Our starting design was a 63-residue minibinder with two helices, and it had no settled way of sitting on its target, an SIS domain-containing protein from Desulfovibrio sp. JC022. All the structures and binding effects here were predicted by computation, not measured in a laboratory.

The target sequence: MQWSSTVSNLNNLLLNIETSGIVANDPDSAFARWVELGAEVQKNDSTIYLIGNGASASMASHFAADLSKNAMVRTRVFTDLSELTAIGNDISFDQIFAVPLQRYARPGDMLVAISSSGNSPNVIAAAKVARRSRVSLITLTGFKADNKLSGLGDINFYVPSNTYGETETCHAGILHHWMDKMENLNGR

The starting binder: GGGSESEDEVKKEIANELRIEYMILINKAARALKKAGASLEEINRVTLKLYEEQLAEVAAALS

Folding the sequences together gives this model.
Amino acid sequence: MQWSSTVSNLNNLLLNIETSGIVANDPDSAFARWVELGAEVQKNDSTIYLIGNGASASMASHFAADLSKNAMVRTRVFTDLSELTAIGNDISFDQIFAVPLQRYARPGDMLVAISSSGNSPNVIAAAKVARRSRVSLITLTGFKADNKLSGLGDINFYVPSNTYGETETCHAGILHHWMDKMENLNGR
Amino acid sequence: GGGSESEDEVKKEIANELRIEYMILINKAARALKKAGASLEEINRVTLKLYEEQLAEVAAALS
């Protein structure tokens, strides 16, 4: 595959991302609603939690830092080695995000859950905690449209791609667009 | 008394299941309307209305 085809494929995917949820059924409405929820989190001194596995864990950590540094929002990821190994060993790997989210999350917080398949058990378990805890749930998915995670999000961003490379690249683009808007909350 | 604590936990469980089930319904409804060619404004209005219904049902379950 030529580089220009890779670029063209990514462009087409980003132009055709599918969004769904509460007042979120086109990309611009989804981003506007997500920024509105983020502004409420900031105003209330609440917290944004971000989770994912592999590259999605790296994205979660990266954007937690960006939000904290540039958008002045309290953020947390659950990627500390002691925390992951204690929960994974003593409880289960499926609970590595759900257990700490249950402990720390309060009404008015936000969870950003990133999963290329939308079927990662540890991400789904945390998403269900968010639903039970009045925590706003933003989900980023790909692969098959009928994945479990996409049905749970207050806002879901779906990338219609079957590869990790395309899906992860597009998820990063979505997160950067949101991050840029969070930095400029007053319509700047 | 003590019976109200057990009843309160049942009410919370019902409220939690309503939140999950309504979000699934909202997303299914939005997808169906999009396929039927509904305007984005109408889809967004319907999803908001269903979310407001969920809030009312949860409040009723917790009362």
């Amino acid at each position: 595959m030529q580089w220009s085809s890779t670029v063209s494929n990514l462009n087409n995917l980003l132009l055709n991302i599918e969004t769904s949820g509460i007042v979120a059924n086109d990309p611009d409405s989804a981003f506007a609603r997500w920024v509105e929820l983020g502004a409420e989190v900031q105003k209330n001194d609440s917290t944004i939690y971000l989770i994912g596995n592999g590259a999605s864990a790296s994205m979660a950590s990266h954007f937690a830092a960006d939000l904290s540094k540039n958008a002045m929002v309290r953020t947390r990821v659950f990627t500390d080695l002691s925390e992951l190994t204690a929960i994974g060993n003593d409880i289960s790997f499926d609970q590595i995000f759900a257990v700490p989210l249950q402990r720390y999350a309060r009404p008015g917080d936000m969870l950003v859950a990133i999963s290329s398949s939308g079927n990662s058990p540890n991400v789904i378990a945390a998403a269900k905690v968010a639903r039970r805890s009045r925590v706003s749930l933003i989900t980023l998915t790909g692969f098959k449209a009928d994945n479990k995670l996409s049905g749970l999000g207050d806002i879901n961003f779906y990338v219609p791609s079957n590869t990790y490379g395309e899906t992860e690249t597009c998820h990063a683009g979505i997160l950067h667009h949101w991050m840029d808007k969070m930095e400029n909350l007053n319509g700047r | 008394g003590g019976g109200s604590e057990s009843e309160d936990e049942v009410k919370k469980e019902i409220a939690n299941e309503l939140r999950i089930e309504y979000m699934i319904l909202i997303n299914k409804a939005a997808r169906a309307l999009k396929k039927a060619g509904a305007s984005l404004e109408e889809i967004n209005r319907v999803t908001l209305k269903l979310y407001e219904e969920q809030l009312a049902e949860v409040a009723a379950a917790l009362s």

Each mutant was built on the working design, the best binder up to that point, and every swap was in the binder.

What R19L+N27L produced was weaker predicted binding. Both swaps put leucine on the first helix, replacing a charged side chain and a polar one. Neither version could be placed reliably, so no contacts explained the loss.

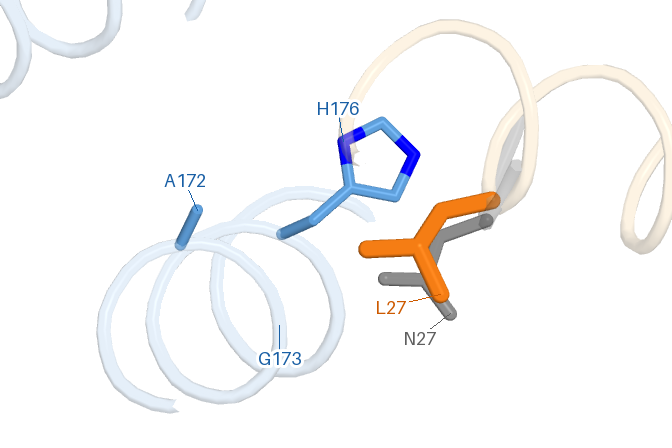
N27L is shown with the old binder laid onto the new pose, the old side chain gray, the new one orange, and target residues A172, G173 and H176 blue. These views use one predicted model apiece and draw its polar contacts as dashes; some don't hold up in repeat predictions, and the text doesn't count them.

Carrying M23E, the modelled complex appeared less stable than with the working design. A flexible, nonpolar side chain on the first helix became an acid, but the pose remained too uncertain to say what either touched.

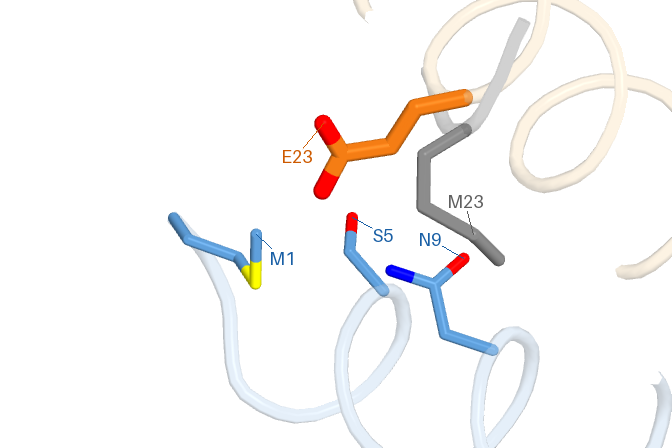
M23E is shown with target M1, S5 and N9, the old binder laid onto the new pose.

N44L was flagged in the prediction as probably looser than the working design. It traded an amide on the second helix for a side chain unable to hydrogen bond, again without a dependable interface to interpret.

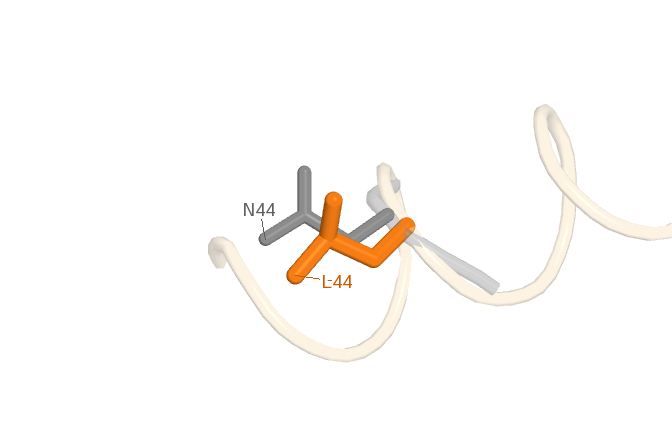
N44L is shown with the old binder laid onto the new pose and no target residue near enough to draw.

What M23S produced was essentially unaltered predicted binding. Shrinking methionine to a small hydroxyl side chain left the placement unresolved, and the starting sequence remained the working design.

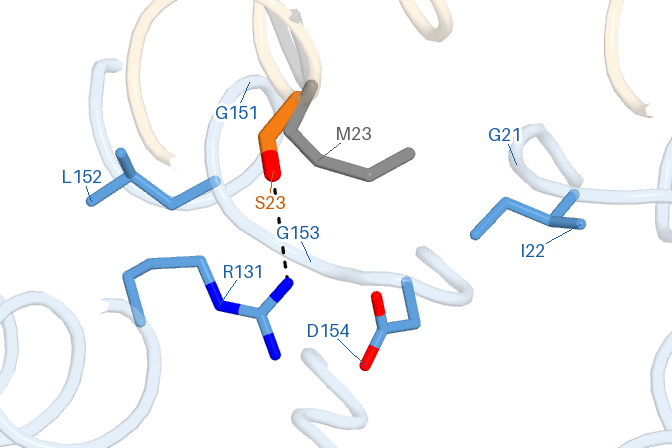
M23S is shown with target G21, I22, R131 and G151 through D154.

With R19N+I20F+T47K, the computed complex appeared less stable. The first helix lost a positive charge and gained an aromatic ring, while the second gained a lysine. No trustworthy pose emerged, and the three effects could not be separated.

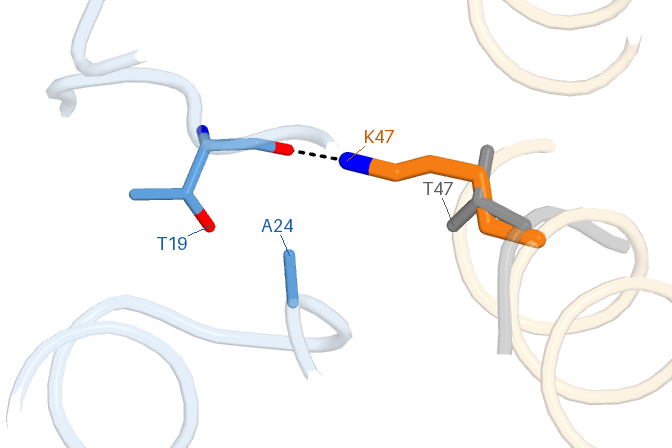
T47K is shown with target T19 and A24, the old binder laid onto the new pose.

M23Q+K34R was flagged as probably far tighter in the prediction, and it became the working design. Where there had been no reliable contacts, there was now a defined interface. Binder Q23 lay against target R131 and G153 and hydrogen bonded to the G153 backbone. Binder R34 rested on target E18 and hydrogen bonded to the backbone of target T19 and N25.

Loops often leave backbone groups available, and glutamine and arginine have the reach and hydrogen-bond donors to meet them. That plausibly suited this loop-rich site, although the mutant could not divide the credit between its swaps.

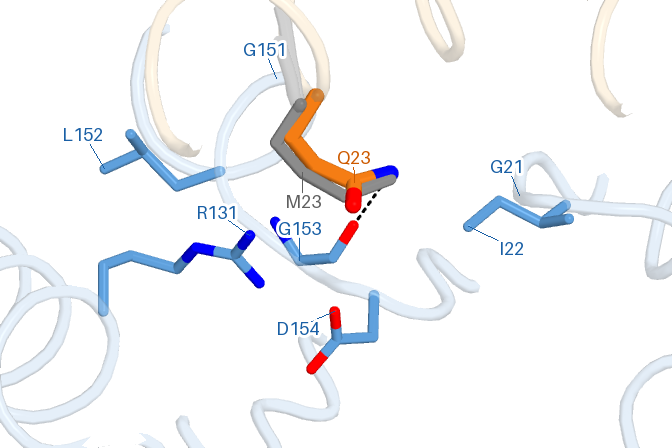
M23Q is shown with target G21, I22, R131 and G151 through D154.

What I26Q+L40K produced was far weaker predicted binding. Binder I26 had nestled against target G21 and I22, and binder L40 against target N25 and D26. With the swaps, the defined pose disappeared. Replacing nonpolar packing with groups that favor water may have loosened both helices, and the nearby target acid D26 was evidently no rescue for the lysine mutant.

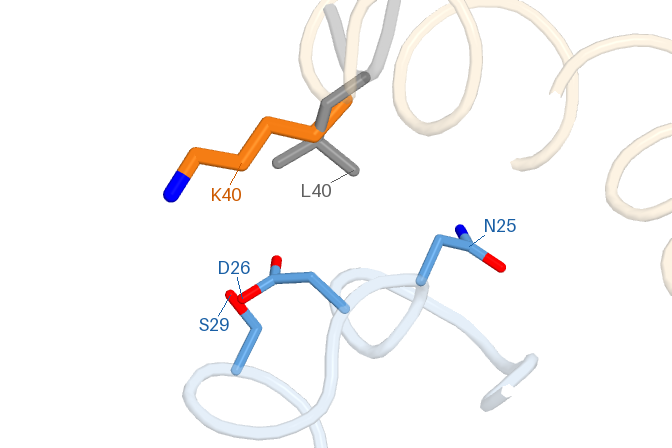
L40K is shown with target N25, D26 and S29.

Carrying N16D+I20A+L40P, the modelled complex appeared far less stable than with the working design. Binder N16 had touched target R132, binder I20 had leaned on target R131, and binder L40 had covered target N25 and D26. Afterward, no placement was reliable. Alanine offers less packing surface and proline tends to disrupt helices, so both were suspects, but neither was tested alone.

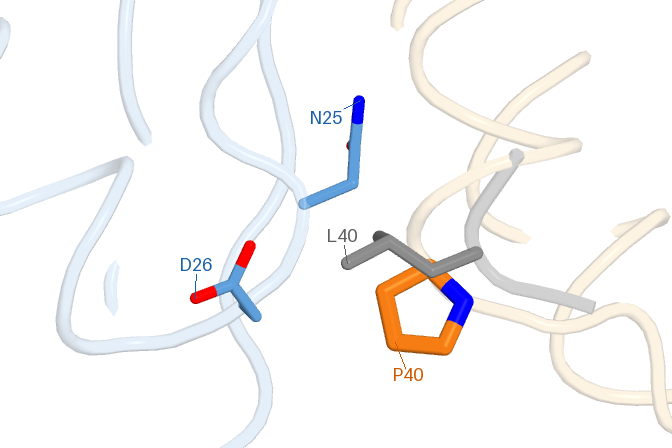
L40P is shown with target N25 and D26.

The prediction flagged I26M as probably looser. Methionine kept the contact with target I22 but lost the one with G21. Elsewhere, binder N27 came off target S20, binder N44 came off target V23, and binder T47 lost its hydrogen bond to the target G21 backbone. Being nonpolar was apparently not enough, and isoleucine's compact, branched shape may have seated both helices better.

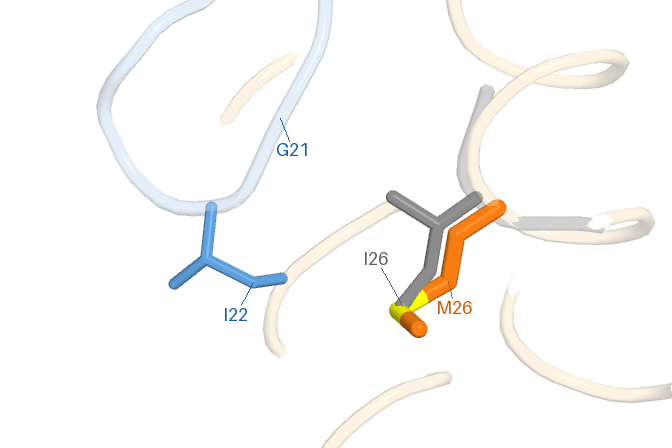
I26M is shown with target G21 and I22.

What Q23M+I24A+R31V produced was a large drop in predicted binding. Binder Q23 had hydrogen bonded to the target G153 backbone. Binder I24 had fitted against target G151 and L152, with a backbone-to-backbone hydrogen bond to G151. Binder R31 had lain across target A145 and D146, bonding to the A145 backbone. The mutant had no dependable pose, perhaps because it removed side-chain hydrogen bonds and packing bulk together.

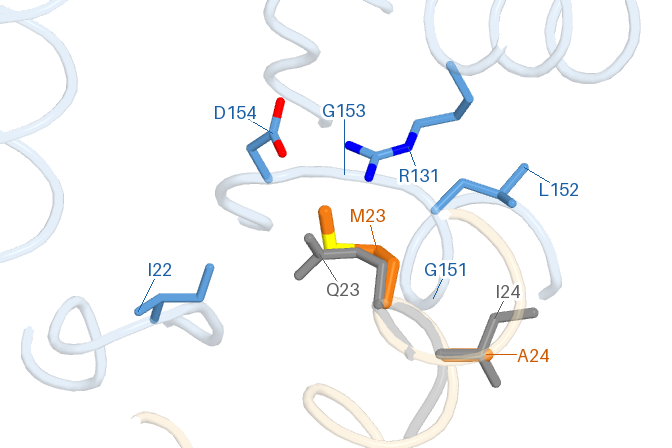
Q23M and I24A are shown with target I22, R131 and G151 through D154, the mutant laid onto the earlier pose.

With R31K+R34T, the computed complex appeared much less stable. The binder's arginines had reached the target backbone, R31 at A145 and R34 at T19 and N25, and without them the placement became uncertain. Lysine kept the charge but lacked arginine's broad hydrogen-bonding head, while threonine gave up both charge and reach. Either could have been responsible.

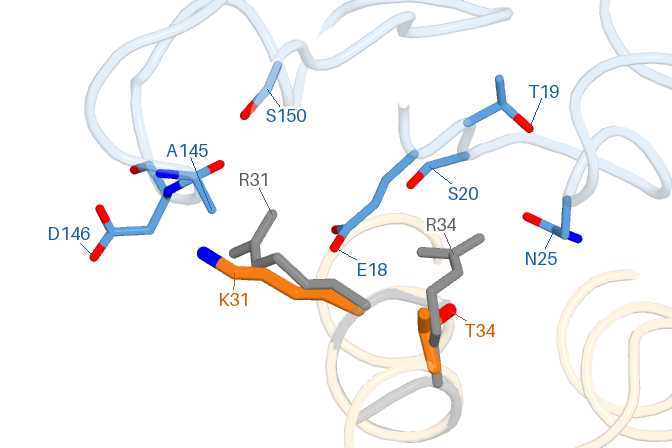
R31K and R34T are shown with target residues including E18, T19, N25, A145 and D146, the mutant laid onto the earlier pose.

Q23E was flagged in the prediction as probably far looser than the working design. Glutamate has nearly glutamine's shape, yet the pose that had held it against target R131 and G153 was no longer reliable. A charged carboxylate cannot donate a hydrogen bond to a backbone carbonyl, and it is costly to bury. The likely lesson was that this position needed the neutral amide, even beside a target arginine.

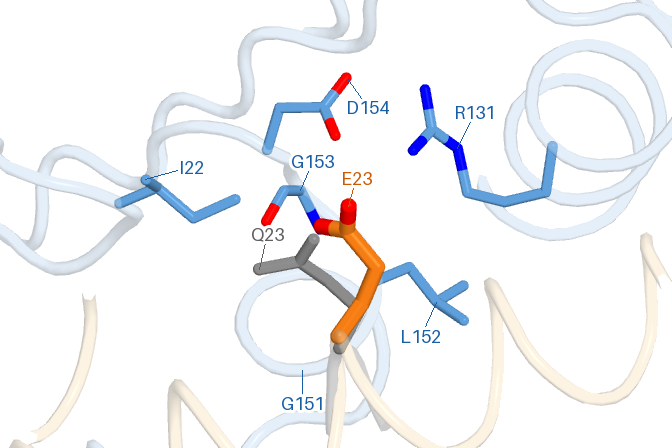
Q23E is shown with target I22, R131 and G151 through D154.

What R19D produced was tighter predicted binding, and the swap joined the working design. Binder R19 had pressed against target R134, positive against positive, whereas D19 formed a salt bridge with target R131. Turning repulsion into attraction probably explained the gain. Binder N27 also went from simply touching target S20 to hydrogen bonding with it.

Meanwhile, binder I26 lost target G21 and binder N44 lost target V23. The same losses had accompanied I26M, which suggested that those contacts alone were not decisive.

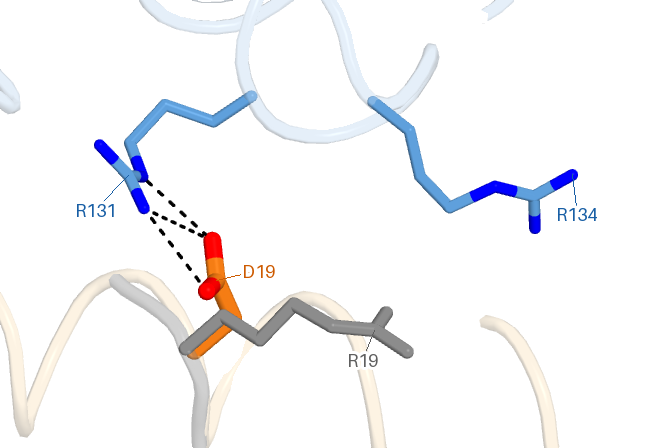
R19D is shown with target R131 and R134.

Carrying N16D+A30S+K49E, the modelled complex appeared more stable, and all three swaps were kept. Binder A30 had only grazed target S20 and N25, while serine sat against S20 and hydrogen bonded to N25. Binder D16 stayed against target R132, now offering an opposite charge, though no salt bridge appeared. Binder K12 gained a hydrogen bond to that arginine's backbone, and binder position 49 made no lasting contact before or after.

Added hydrogen bonding and a more negative binder could both have helped, but no swap was isolated. The presence of N16D here did suggest that its earlier companions, I20A and L40P, had driven that mutant's decline.

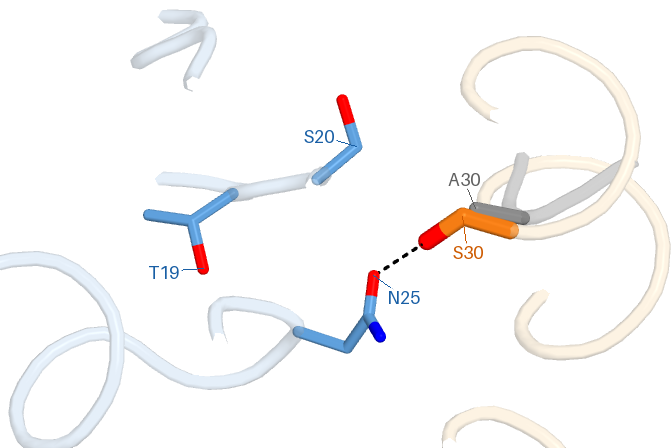
A30S is shown with target T19, S20 and N25.

The prediction flagged K12L as probably indistinguishable from the working design, and it was not kept. Leucine gave up the hydrogen bond to the target R132 backbone and found no steady partner, while binder I24 lost touch with target L152. Both contacts seemed dispensable.

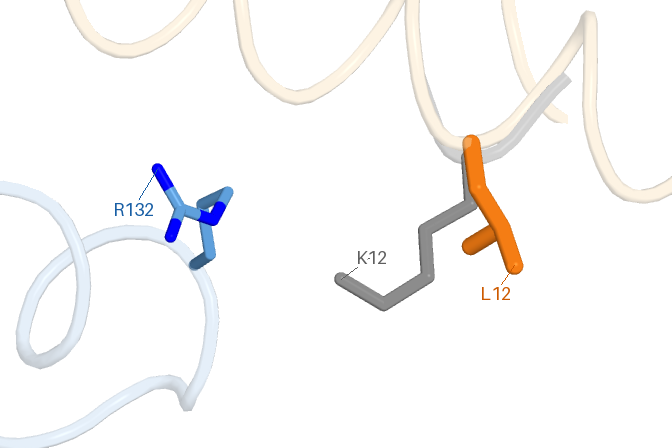
K12L is shown with target R132.

The best design overall therefore carried N16D+R19D+M23Q+A30S+K34R+K49E. It had a confidently modelled interface and was predicted to bind far better than the start.

Its sequence: GGGSESEDEVKKEIADELDIEYQILINKASRALRKAGASLEEINRVTLELYEEQLAEVAAALS

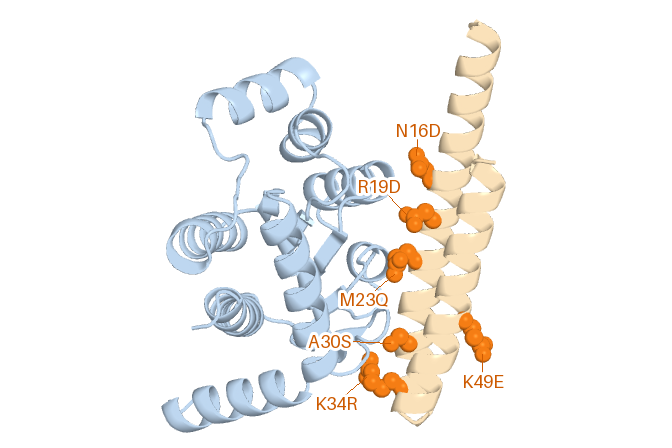
The final complex is shown with the target pale blue, the binder pale orange, and the side chains that differ from the start as orange spheres.

So what did this target want? The predictions favored a first helix that offered hydrogen bonds to exposed target backbone. At its center, binder Q23 bonded to target G153 and R131, while binder N27 reached target S20 and the backbone of S150, G151 and G153. The neutral amide at position 23 had the clearest support. Near target R131 and R132, the predictions favored aspartate at binder position 19 and, less certainly, at 16. They also favored keeping the binder's R31 and R34 as a pair, although in the final model these only rested against target A145 and E18.

Binder I20, I24, I26 and L40 supplied nonpolar packing, with I43 and Y51 alongside, and the small polar binder residues S30, N44 and T47 hydrogen bonded to target N25. Binder position 12 tolerated leucine, and position 49 lay outside the interface.

The predictions argued against a positive charge at binder position 19, an acid at 23 and methionine at 26. On the weaker evidence of combined swaps, they also discouraged shrinking the packing residues, making them polar, or putting proline into the second helix.